Substitutions in a minibinder against a chromo shadow domain-containing protein

The target is the chromo shadow domain-containing protein of Mucor circinelloides f. lusitanicus.

Target sequence: MKKNMEHIPDYMVKLGYQFPTHWPNKKTEWDVDVKKVCVQASPIDAKVRFTYLEWNNGEKTIHSMKEAHEMIPEKLIHYYEERLQFV

Starting binder sequence: MSELEKAFAELQKAAEEAVKNNPELKEFVAELEEDEETGEITLTLTARYVDSDEEQELIIQITSREVLVRAIRRLAAAIRRGAVLGREKSQ

Backbone model:
Amino acid sequence: MKKNMEHIPDYMVKLGYQFPTHWPNKKTEWDVDVKKVCVQASPIDAKVRFTYLEWNNGEKTIHSMKEAHEMIPEKLIHYYEERLQFV
Amino acid sequence: MSELEKAFAELQKAAEEAVKNNPELKEFVAELEEDEETGEITLTLTARYVDSDEEQELIIQITSREVLVRAIRRLAAAIRRGAVLGREKSQ
């Protein structure tokens, strides 16, 4: 857990993304308070992915894919859908 | 068929129709792979355009089959409405 920093792209660290130590674990708080979602593969292992959240209060946190799928599946699905472009 | 198989077939069909309906699009393929040990399922969408050798990819790795089915159906619906993978080279 503490050694996951090698999997985080440098530019995400520079943007202020951090692994949370104390964070809400109620789904309703995530549904209301999460502003932006993205998913990034590790620069050292393409099979390792994390979810990067920006919250309405400006905080930026890193979460496992499992946690993100449990807490905000609709926002993740929307993120994947947004990767498509209409012509 | 399971719900996942049904949803994936819908996505494959949508991608095939997109190639037929979009003269710019050379290839648009959906693939599923399951890791037998972890149970993780990887969905890969791949697009190639007629005027480029580069592939565009969207890779989705999900451990919840329910969430994956919902994602696949949303993607299929968007593709049926005319969405395709963009031409940007990186994510």

Every structure and every effect on binding described here is computed, not measured.

1. Problem: Is the binder with Leu58Ala and Val67Ala something we would regret ordering? Solution: Probably; predicted binding gets worse. In the starting design, Leu58 on the binder's third strand rests against target Arg83, and Val67 on its second helix meets target Pro73. The variant cannot be placed reliably on the target, so its contacts are unknown. Shortening these side chains plausibly removes useful nonpolar surface, though we cannot say which matters more. The starting sequence remains the working design.

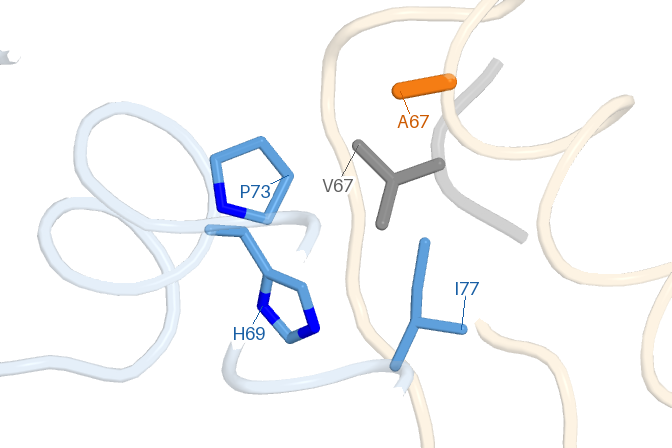
Binder substitution Val67Ala near target His69, Pro73 and Ile77, with the old side chain gray, the new one orange and target residues blue. Each close-up shows one of several predicted models, with close polar atoms joined by dashes; the text follows the consensus of the predictions, so the two can differ.

2. Problem: Would Ile60Phe with Val84Thr be a gain or a loss for binding? Solution: Neither one, by prediction. Binder Ile60, on the third strand, lies against target Tyr80. Binder Val84, in the loop after the second helix, touches target Val87 and shares a backbone hydrogen bond with target Gln85. Phenylalanine adds an aromatic ring and threonine exchanges a methyl for a hydroxyl, but the modelled complex is too uncertain to show how either fits. Neither is kept.

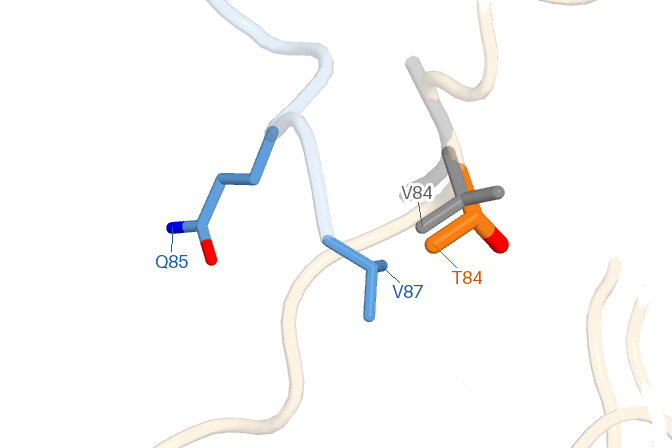
Binder substitution Val84Thr beside target Gln85 and Val87.

3. Problem: Is Arg74His an upgrade over the working design? Solution: No, it is a predicted sideways move. Binder Arg74, on the second helix, forms salt bridges with target Glu74 and Glu81 and leans on target Ile77. Histidine is shorter and mostly neutral, so it seems a poorer partner for those acids. With no trustworthy placement of the variant, the contacts do not explain why no cost appears. Arginine stays.

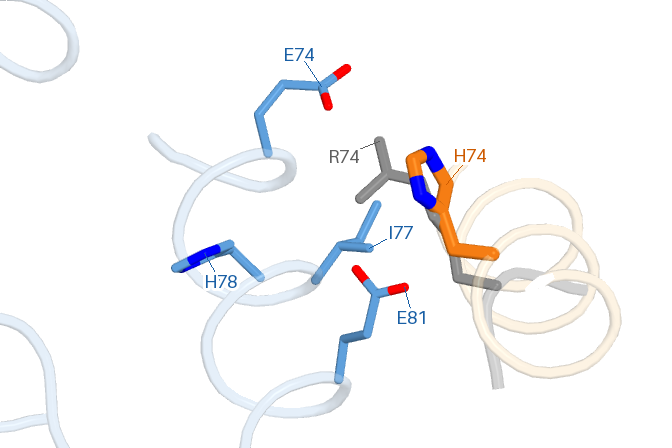
Binder substitution Arg74His with target Glu74, Ile77, His78 and Glu81.

4. Problem: Would Leu75Ile with Val84Ala make the binder better? Solution: Probably not; predicted binding looks unchanged. Binder Leu75, on the second helix, contacts target Leu84, while the binder's loop residue Val84 meets target Gln85 and Val87. Isoleucine preserves hydrophobic bulk, and alanine can still make backbone hydrogen bonds. That may account for the tolerance, although the variant's position on the target is unresolved. We keep neither.

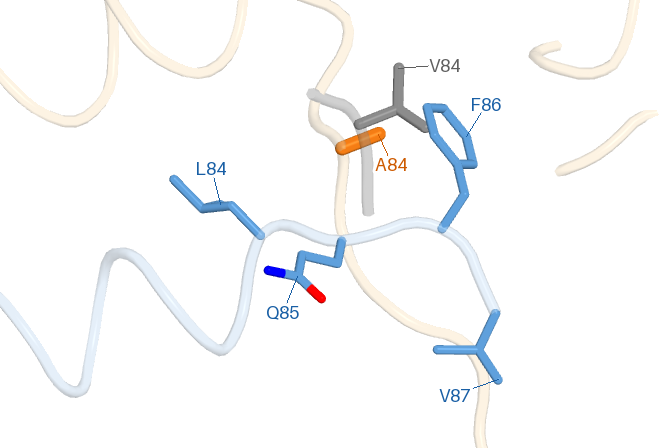
Binder substitution Val84Ala alongside target Leu84, Gln85, Phe86 and Val87.

5. Problem: True or false: Gln61Asn weakens binding to the target. Solution: False; computed binding barely shifts. Binder Gln61, on the third strand, only grazes target Lys47, Arg49 and His69. Asparagine carries the same amide on a shorter arm and makes a hydrogen bond to target Arg49. A new hydrogen bond need not bring a net benefit, perhaps because it replaces one with water. Glutamine stays.

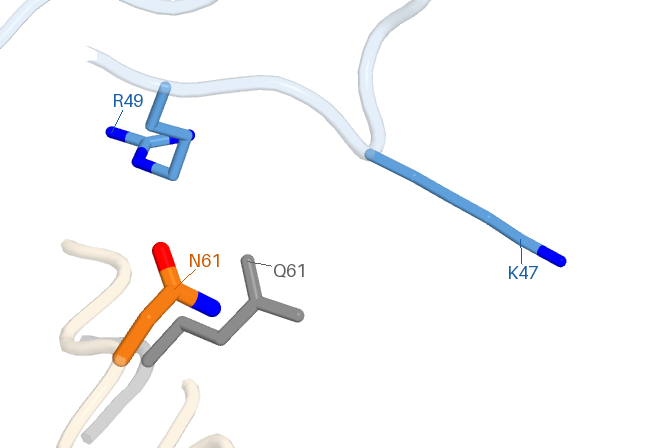
Binder substitution Gln61Asn near target Lys47 and Arg49.

6. Problem: Is the Ala78Leu variant a poorer binder than the working design? Solution: No, it is predicted to be a better one. Binder Ala78, on the second helix, scarcely reaches target Leu84 and Phe86. Leucine settles against both, and against target Glu81 as well. The likely explanation is that the longer nonpolar side chain covers a hydrophobic patch that alanine leaves underused. Because the substitution comes alone, it earns the credit, and Leu78 enters the working design.

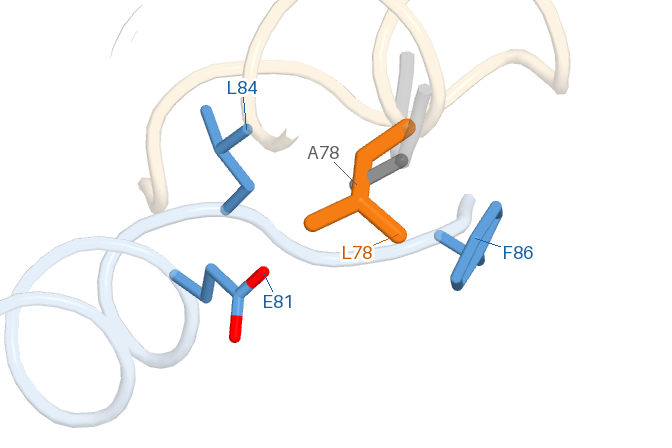
Binder substitution Ala78Leu with target Glu81, Leu84 and Phe86.

7. Problem: As far as binding goes, would we regret ordering Leu85Gly? Solution: Not really; the prediction is about the same. Binder Leu85, in the loop after the second helix, rests on target Leu84, whereas glycine only brushes target Leu84, Gln85 and Val87. Other contacts shift too. Binder Tyr49 and Gln56 now meet target Val87, with Tyr49 hydrogen bonding to its backbone. Meanwhile binder Glu57 loses a backbone hydrogen bond to target Arg83, and binder Leu78 and Arg81 leave target Phe86. These gains and losses may cancel. Leu85 is retained.

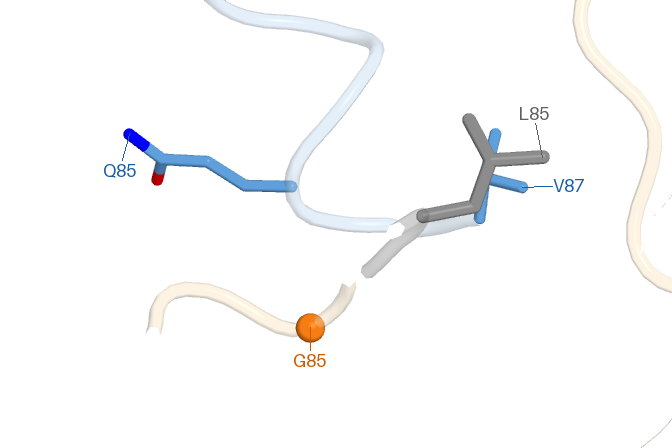
Binder substitution Leu85Gly near target Gln85 and Val87, with the old binder laid onto the new pose.

8. Problem: Would Leu78Asn with Val84Ile be a gain or a loss? Solution: Neither, as modelled. On the binder's helix, Asn78 still touches target Leu84 and now hydrogen bonds to target Glu81, but gives up leucine's contact with target Phe86. In the loop, binder Ile84 keeps the backbone bond to target Gln85 and reaches target Val87, while binder Leu85 picks up target Arg83. The new contacts may offset the lost hydrophobic cover, but the two effects cannot be separated. The working design is unchanged.

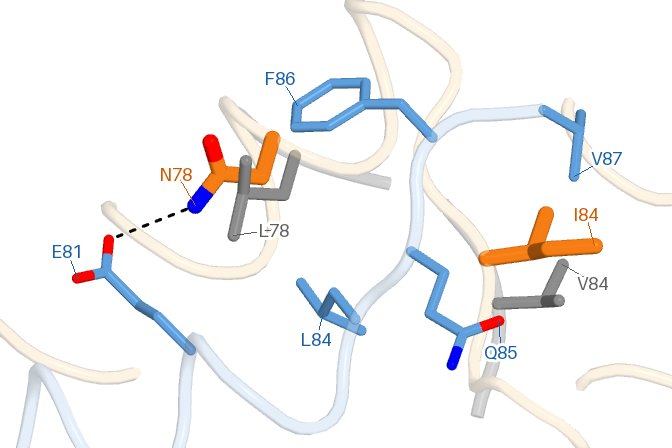
Binder substitutions Leu78Asn and Val84Ile with target Glu81, Leu84, Gln85, Phe86 and Val87.

9. Problem: Is Glu36Pro an upgrade for binding? Solution: No, the prediction makes it a sideways move. Binder position 36 lies in a loop and has no lasting contact with the target as either residue. Proline removes a charge and restricts the backbone, apparently where the interface is indifferent to both. It is not carried forward.

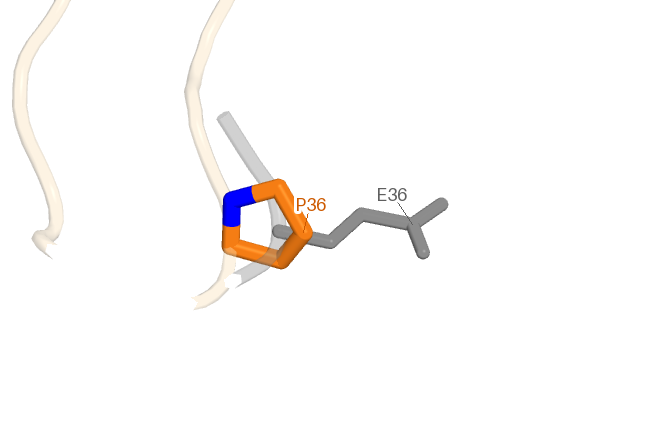
Binder substitution Glu36Pro, with no target residue close enough to draw.

10. Problem: Would Arg74Met with Arg81Phe make the binder better? Solution: Probably not; predicted binding looks far worse. Both sit on the second helix. In the working design, binder Arg74 forms a salt bridge with target Glu74 and lies along target Ile77 and Glu81, and binder Arg81 contacts target Phe86. The variant has no dependable bound arrangement. Removing two positive charges near an acidic stretch of the target is a plausible cause. Yet histidine at position 74 is tolerated in trial 3, so we cannot simply blame the salt bridge, and Phe81 may contribute. Both arginines stay.

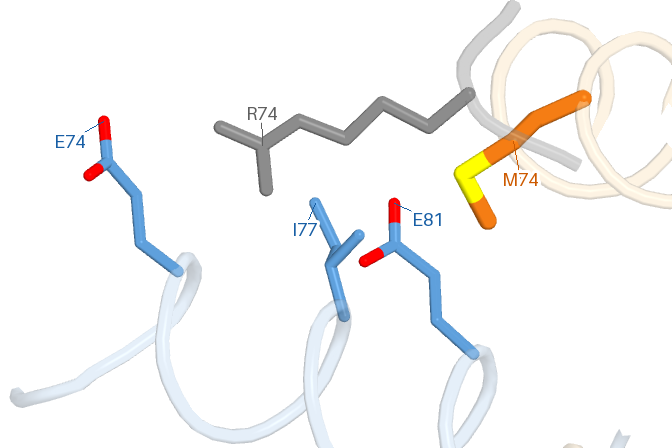
Binder substitution Arg74Met with target Glu74, Ile77 and Glu81.

11. Problem: True or false: Leu45Tyr with Val84Ala makes a weaker binder. Solution: True, it is predicted to be much weaker. Binder Leu45, on the second strand, makes only glancing contact with target Leu84, and binder Val84 pairs through its backbone with target Gln85. The new contacts cannot be assigned with confidence. Since Val84Ala appears without evident harm in trial 4, suspicion falls on the larger, more polar tyrosine, which might disturb the binder's own packing. That earlier trial has a different background and partner substitution, so the inference is tentative. Both are discarded.

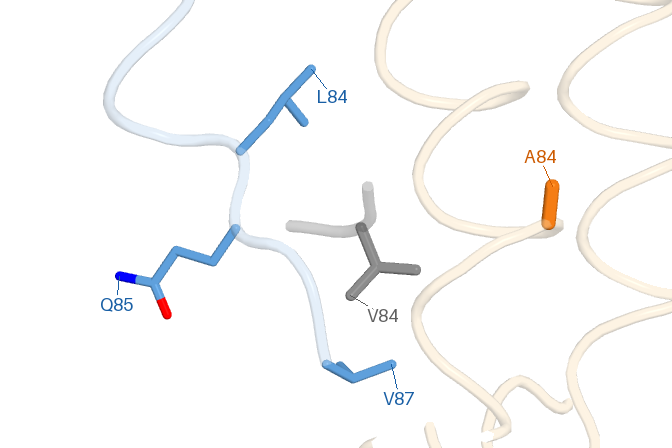
Binder substitution Val84Ala near target Leu84, Gln85 and Val87, with the variant laid onto the earlier design's pose.

12. Problem: Is the variant with Ile59Val and Ile62Thr a poorer binder than the working design? Solution: No, it is a far better binder by prediction. Both positions lie on the third strand. Binder Val59 rests against target Arg49, as isoleucine does. Binder Thr62 preserves the packing against target His69 and adds a hydrogen bond to it, and binder Gln61 gains a hydrogen bond to the backbone of target Lys47. Both replacements keep the beta branching that suits a strand, and threonine offers histidine a polar partner. Smaller side chains may also let the strand sit more snugly. The credit belongs to the pair, and both join Leu78 in the working design.

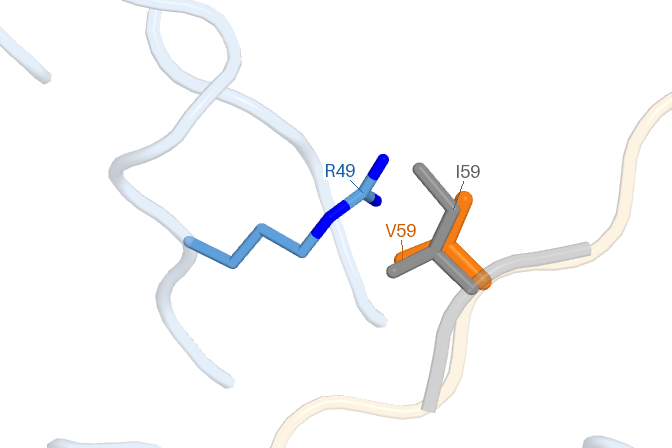
Binder substitution Ile59Val beside target Arg49.

13. Problem: Is Glu36Lys with Glu54Lys an order we would regret? Solution: Not really; expected binding is unchanged. These binder loop positions make no persistent contact with the target before or after. Reversing both charges makes the binder considerably more positive, so the result suggests that charge added away from the interface does little here. Neither lysine is adopted.

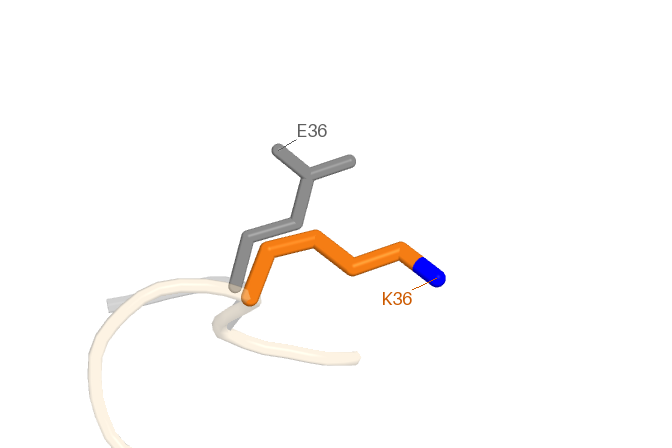
Binder substitution Glu36Lys, with no target residue near enough to show.

14. Problem: Would Gly86Lys be a gain or a loss for binding? Solution: Neither one, according to the prediction. Binder Gly86, in the loop after the second helix, shares a backbone hydrogen bond with target Arg83. Lysine keeps it, adds a hydrogen bond to the backbone of target Glu82, and lies across target Arg83, Leu84 and Gln85. The cost of immobilizing a long, flexible side chain may consume what those contacts provide. Glycine stays.

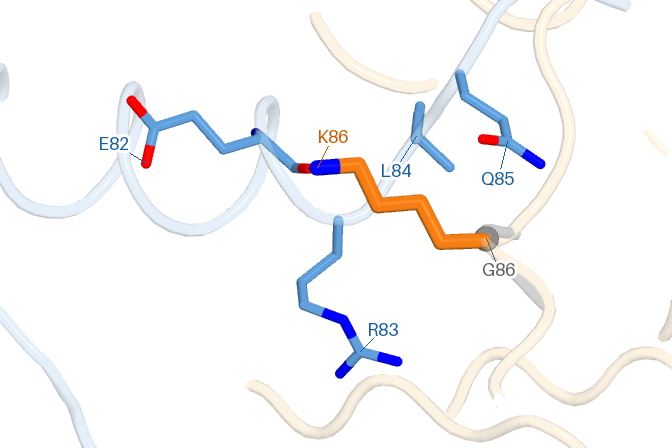
Binder substitution Gly86Lys with target Glu82, Arg83, Leu84 and Gln85.

15. Problem: Is Ser52Glu together with Gly86Lys an upgrade over the working design? Solution: No, modelled binding moves sideways. Binder Lys86 repeats the contacts of trial 14, while binder loop position 52 has no stable contact as serine or glutamate. Comparing the two trials suggests that the added acid has little effect. Neither substitution is kept.

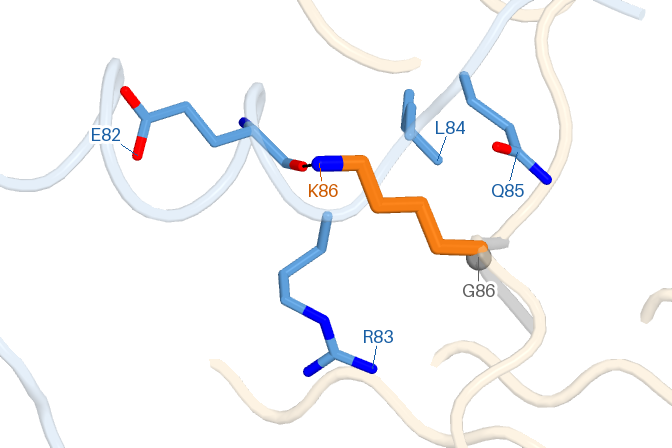
Binder substitution Gly86Lys in this variant, beside target Glu82, Arg83, Leu84 and Gln85.

16. Problem: Would Glu57Asp with Val84Trp make the binder better? Solution: Probably not; the predicted binding is worse. On the third strand, binder Asp57 retains the backbone hydrogen bond to target Arg83. In the loop, binder Trp84 retains the backbone bond to target Gln85 and adds contact with target Val87. However, binder Gly86 loses its backbone pairing with target Arg83. The bulky indole may pull the loop out of line, though the shorter acid could also contribute. We carry neither forward.

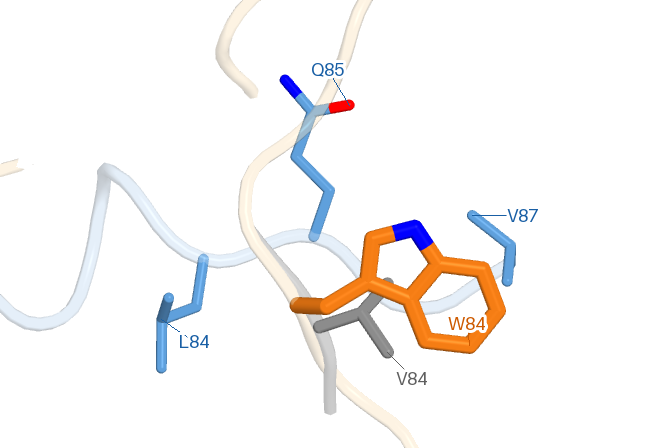
Binder substitution Val84Trp with target Leu84, Gln85 and Val87.

17. Problem: True or false: Glu66Asp weakens the binder's hold on the target. Solution: False; predicted binding hardly moves. Binder position 66, on the second helix, has no consistent target contact with either acid. Its neighbor Val67 gains a contact with target Ile77, apparently too small a change to matter. Glutamate remains.

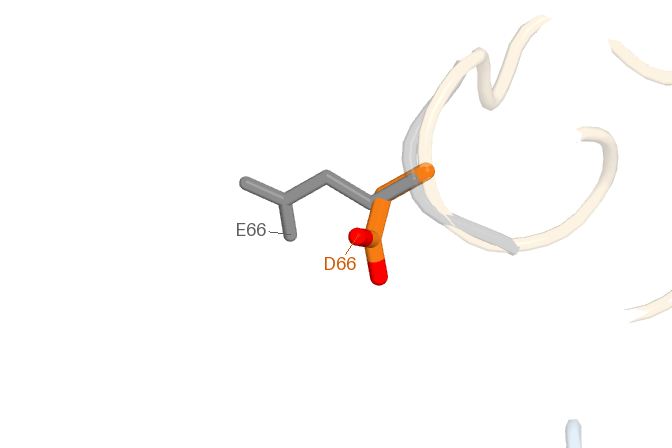
Binder substitution Glu66Asp, with no target residue within drawing distance.

18. Problem: Is the variant with Arg70Leu and Gly86Lys a poorer binder than the working design? Solution: No, it is computed to be equivalent. On the second helix, binder Leu70 keeps arginine's contact with target Ile77 but cannot form its salt bridge to target Glu74. Binder Lys86 keeps the backbone bond to target Arg83, bonds to the backbone of target Glu82, and lies along target residues Glu82 to Gln85. Binder Glu57 loses its backbone bond to target Arg83. Since Gly86Lys alone is neutral, the Arg70 salt bridge seems dispensable, at least with Lys86 present. The working design stands.

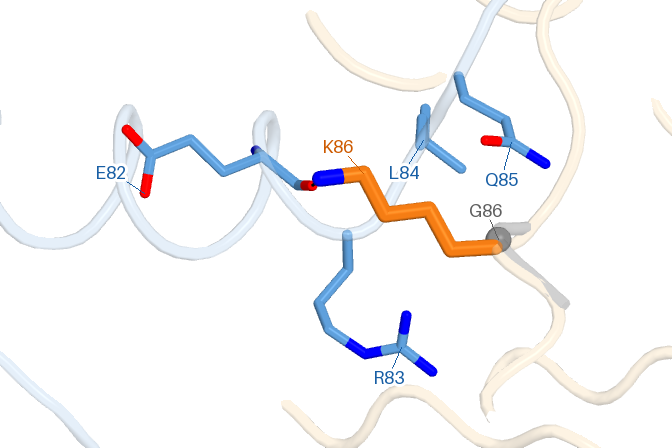
Binder substitution Gly86Lys, from the variant that also carries Arg70Leu, with target Glu82, Arg83, Leu84 and Gln85.

The best design overall carries Ile59Val, Ile62Thr and Ala78Leu. It is predicted to bind far better than the start, and its interface is modelled with confidence.

Final binder sequence: MSELEKAFAELQKAAEEAVKNNPELKEFVAELEEDEETGEITLTLTARYVDSDEEQELVIQTTSREVLVRAIRRLAALIRRGAVLGREKSQ

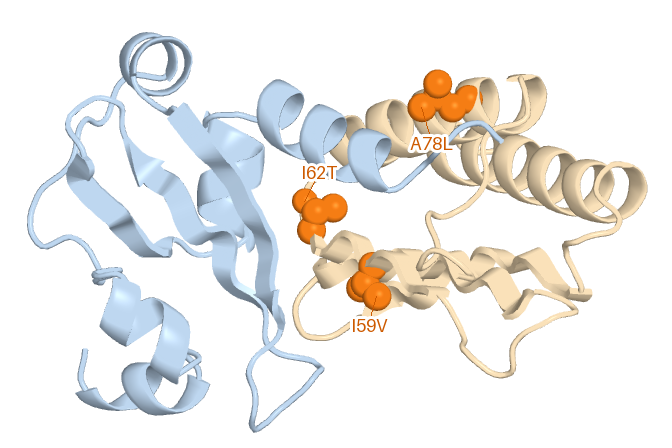
The whole final complex, with the target pale blue, the binder pale orange and the side chains that differ from the start as orange spheres.

What, then, does this target want? Along the binder's third strand, the predictions favor hydrophobic Leu58 and Ile60 against target Tyr80, with Leu58 also meeting target Arg83. They favor the compact, branched pair of Val59 against target Arg49 and Thr62 hydrogen bonded to target His69, with binder Gln61 reaching the backbone of target Lys47.

On the binder's second helix, they favor a nonpolar face: Val67 against target His69 and Pro73, Ala71 against target Ile77, and Leu75 and Leu78 against target Leu84, with Leu78 extending to target Phe86. Arginines border this face, with binder Arg70 and Arg74 meeting the target's acids and binder Arg81 lying on target Phe86. In the following loop, binder Ala83 and Leu85 add cover for target Leu84, while binder Val84 and Gly86 pair through their backbones with target Gln85 and Arg83 and tolerate some variation in side chain.

The predictions disfavor trimming binder positions 58 and 67 together to alanine, replacing Arg74 and Arg81 together with hydrophobic residues, and combining Leu45Tyr with Val84Ala or Glu57Asp with Val84Trp. They are indifferent to the charge changes tried away from the interface, and often to extra contacts. What they favor is a well-covered hydrophobic patch, a closely fitted strand with a polar partner for target His69, and a loop that keeps its backbone pairing.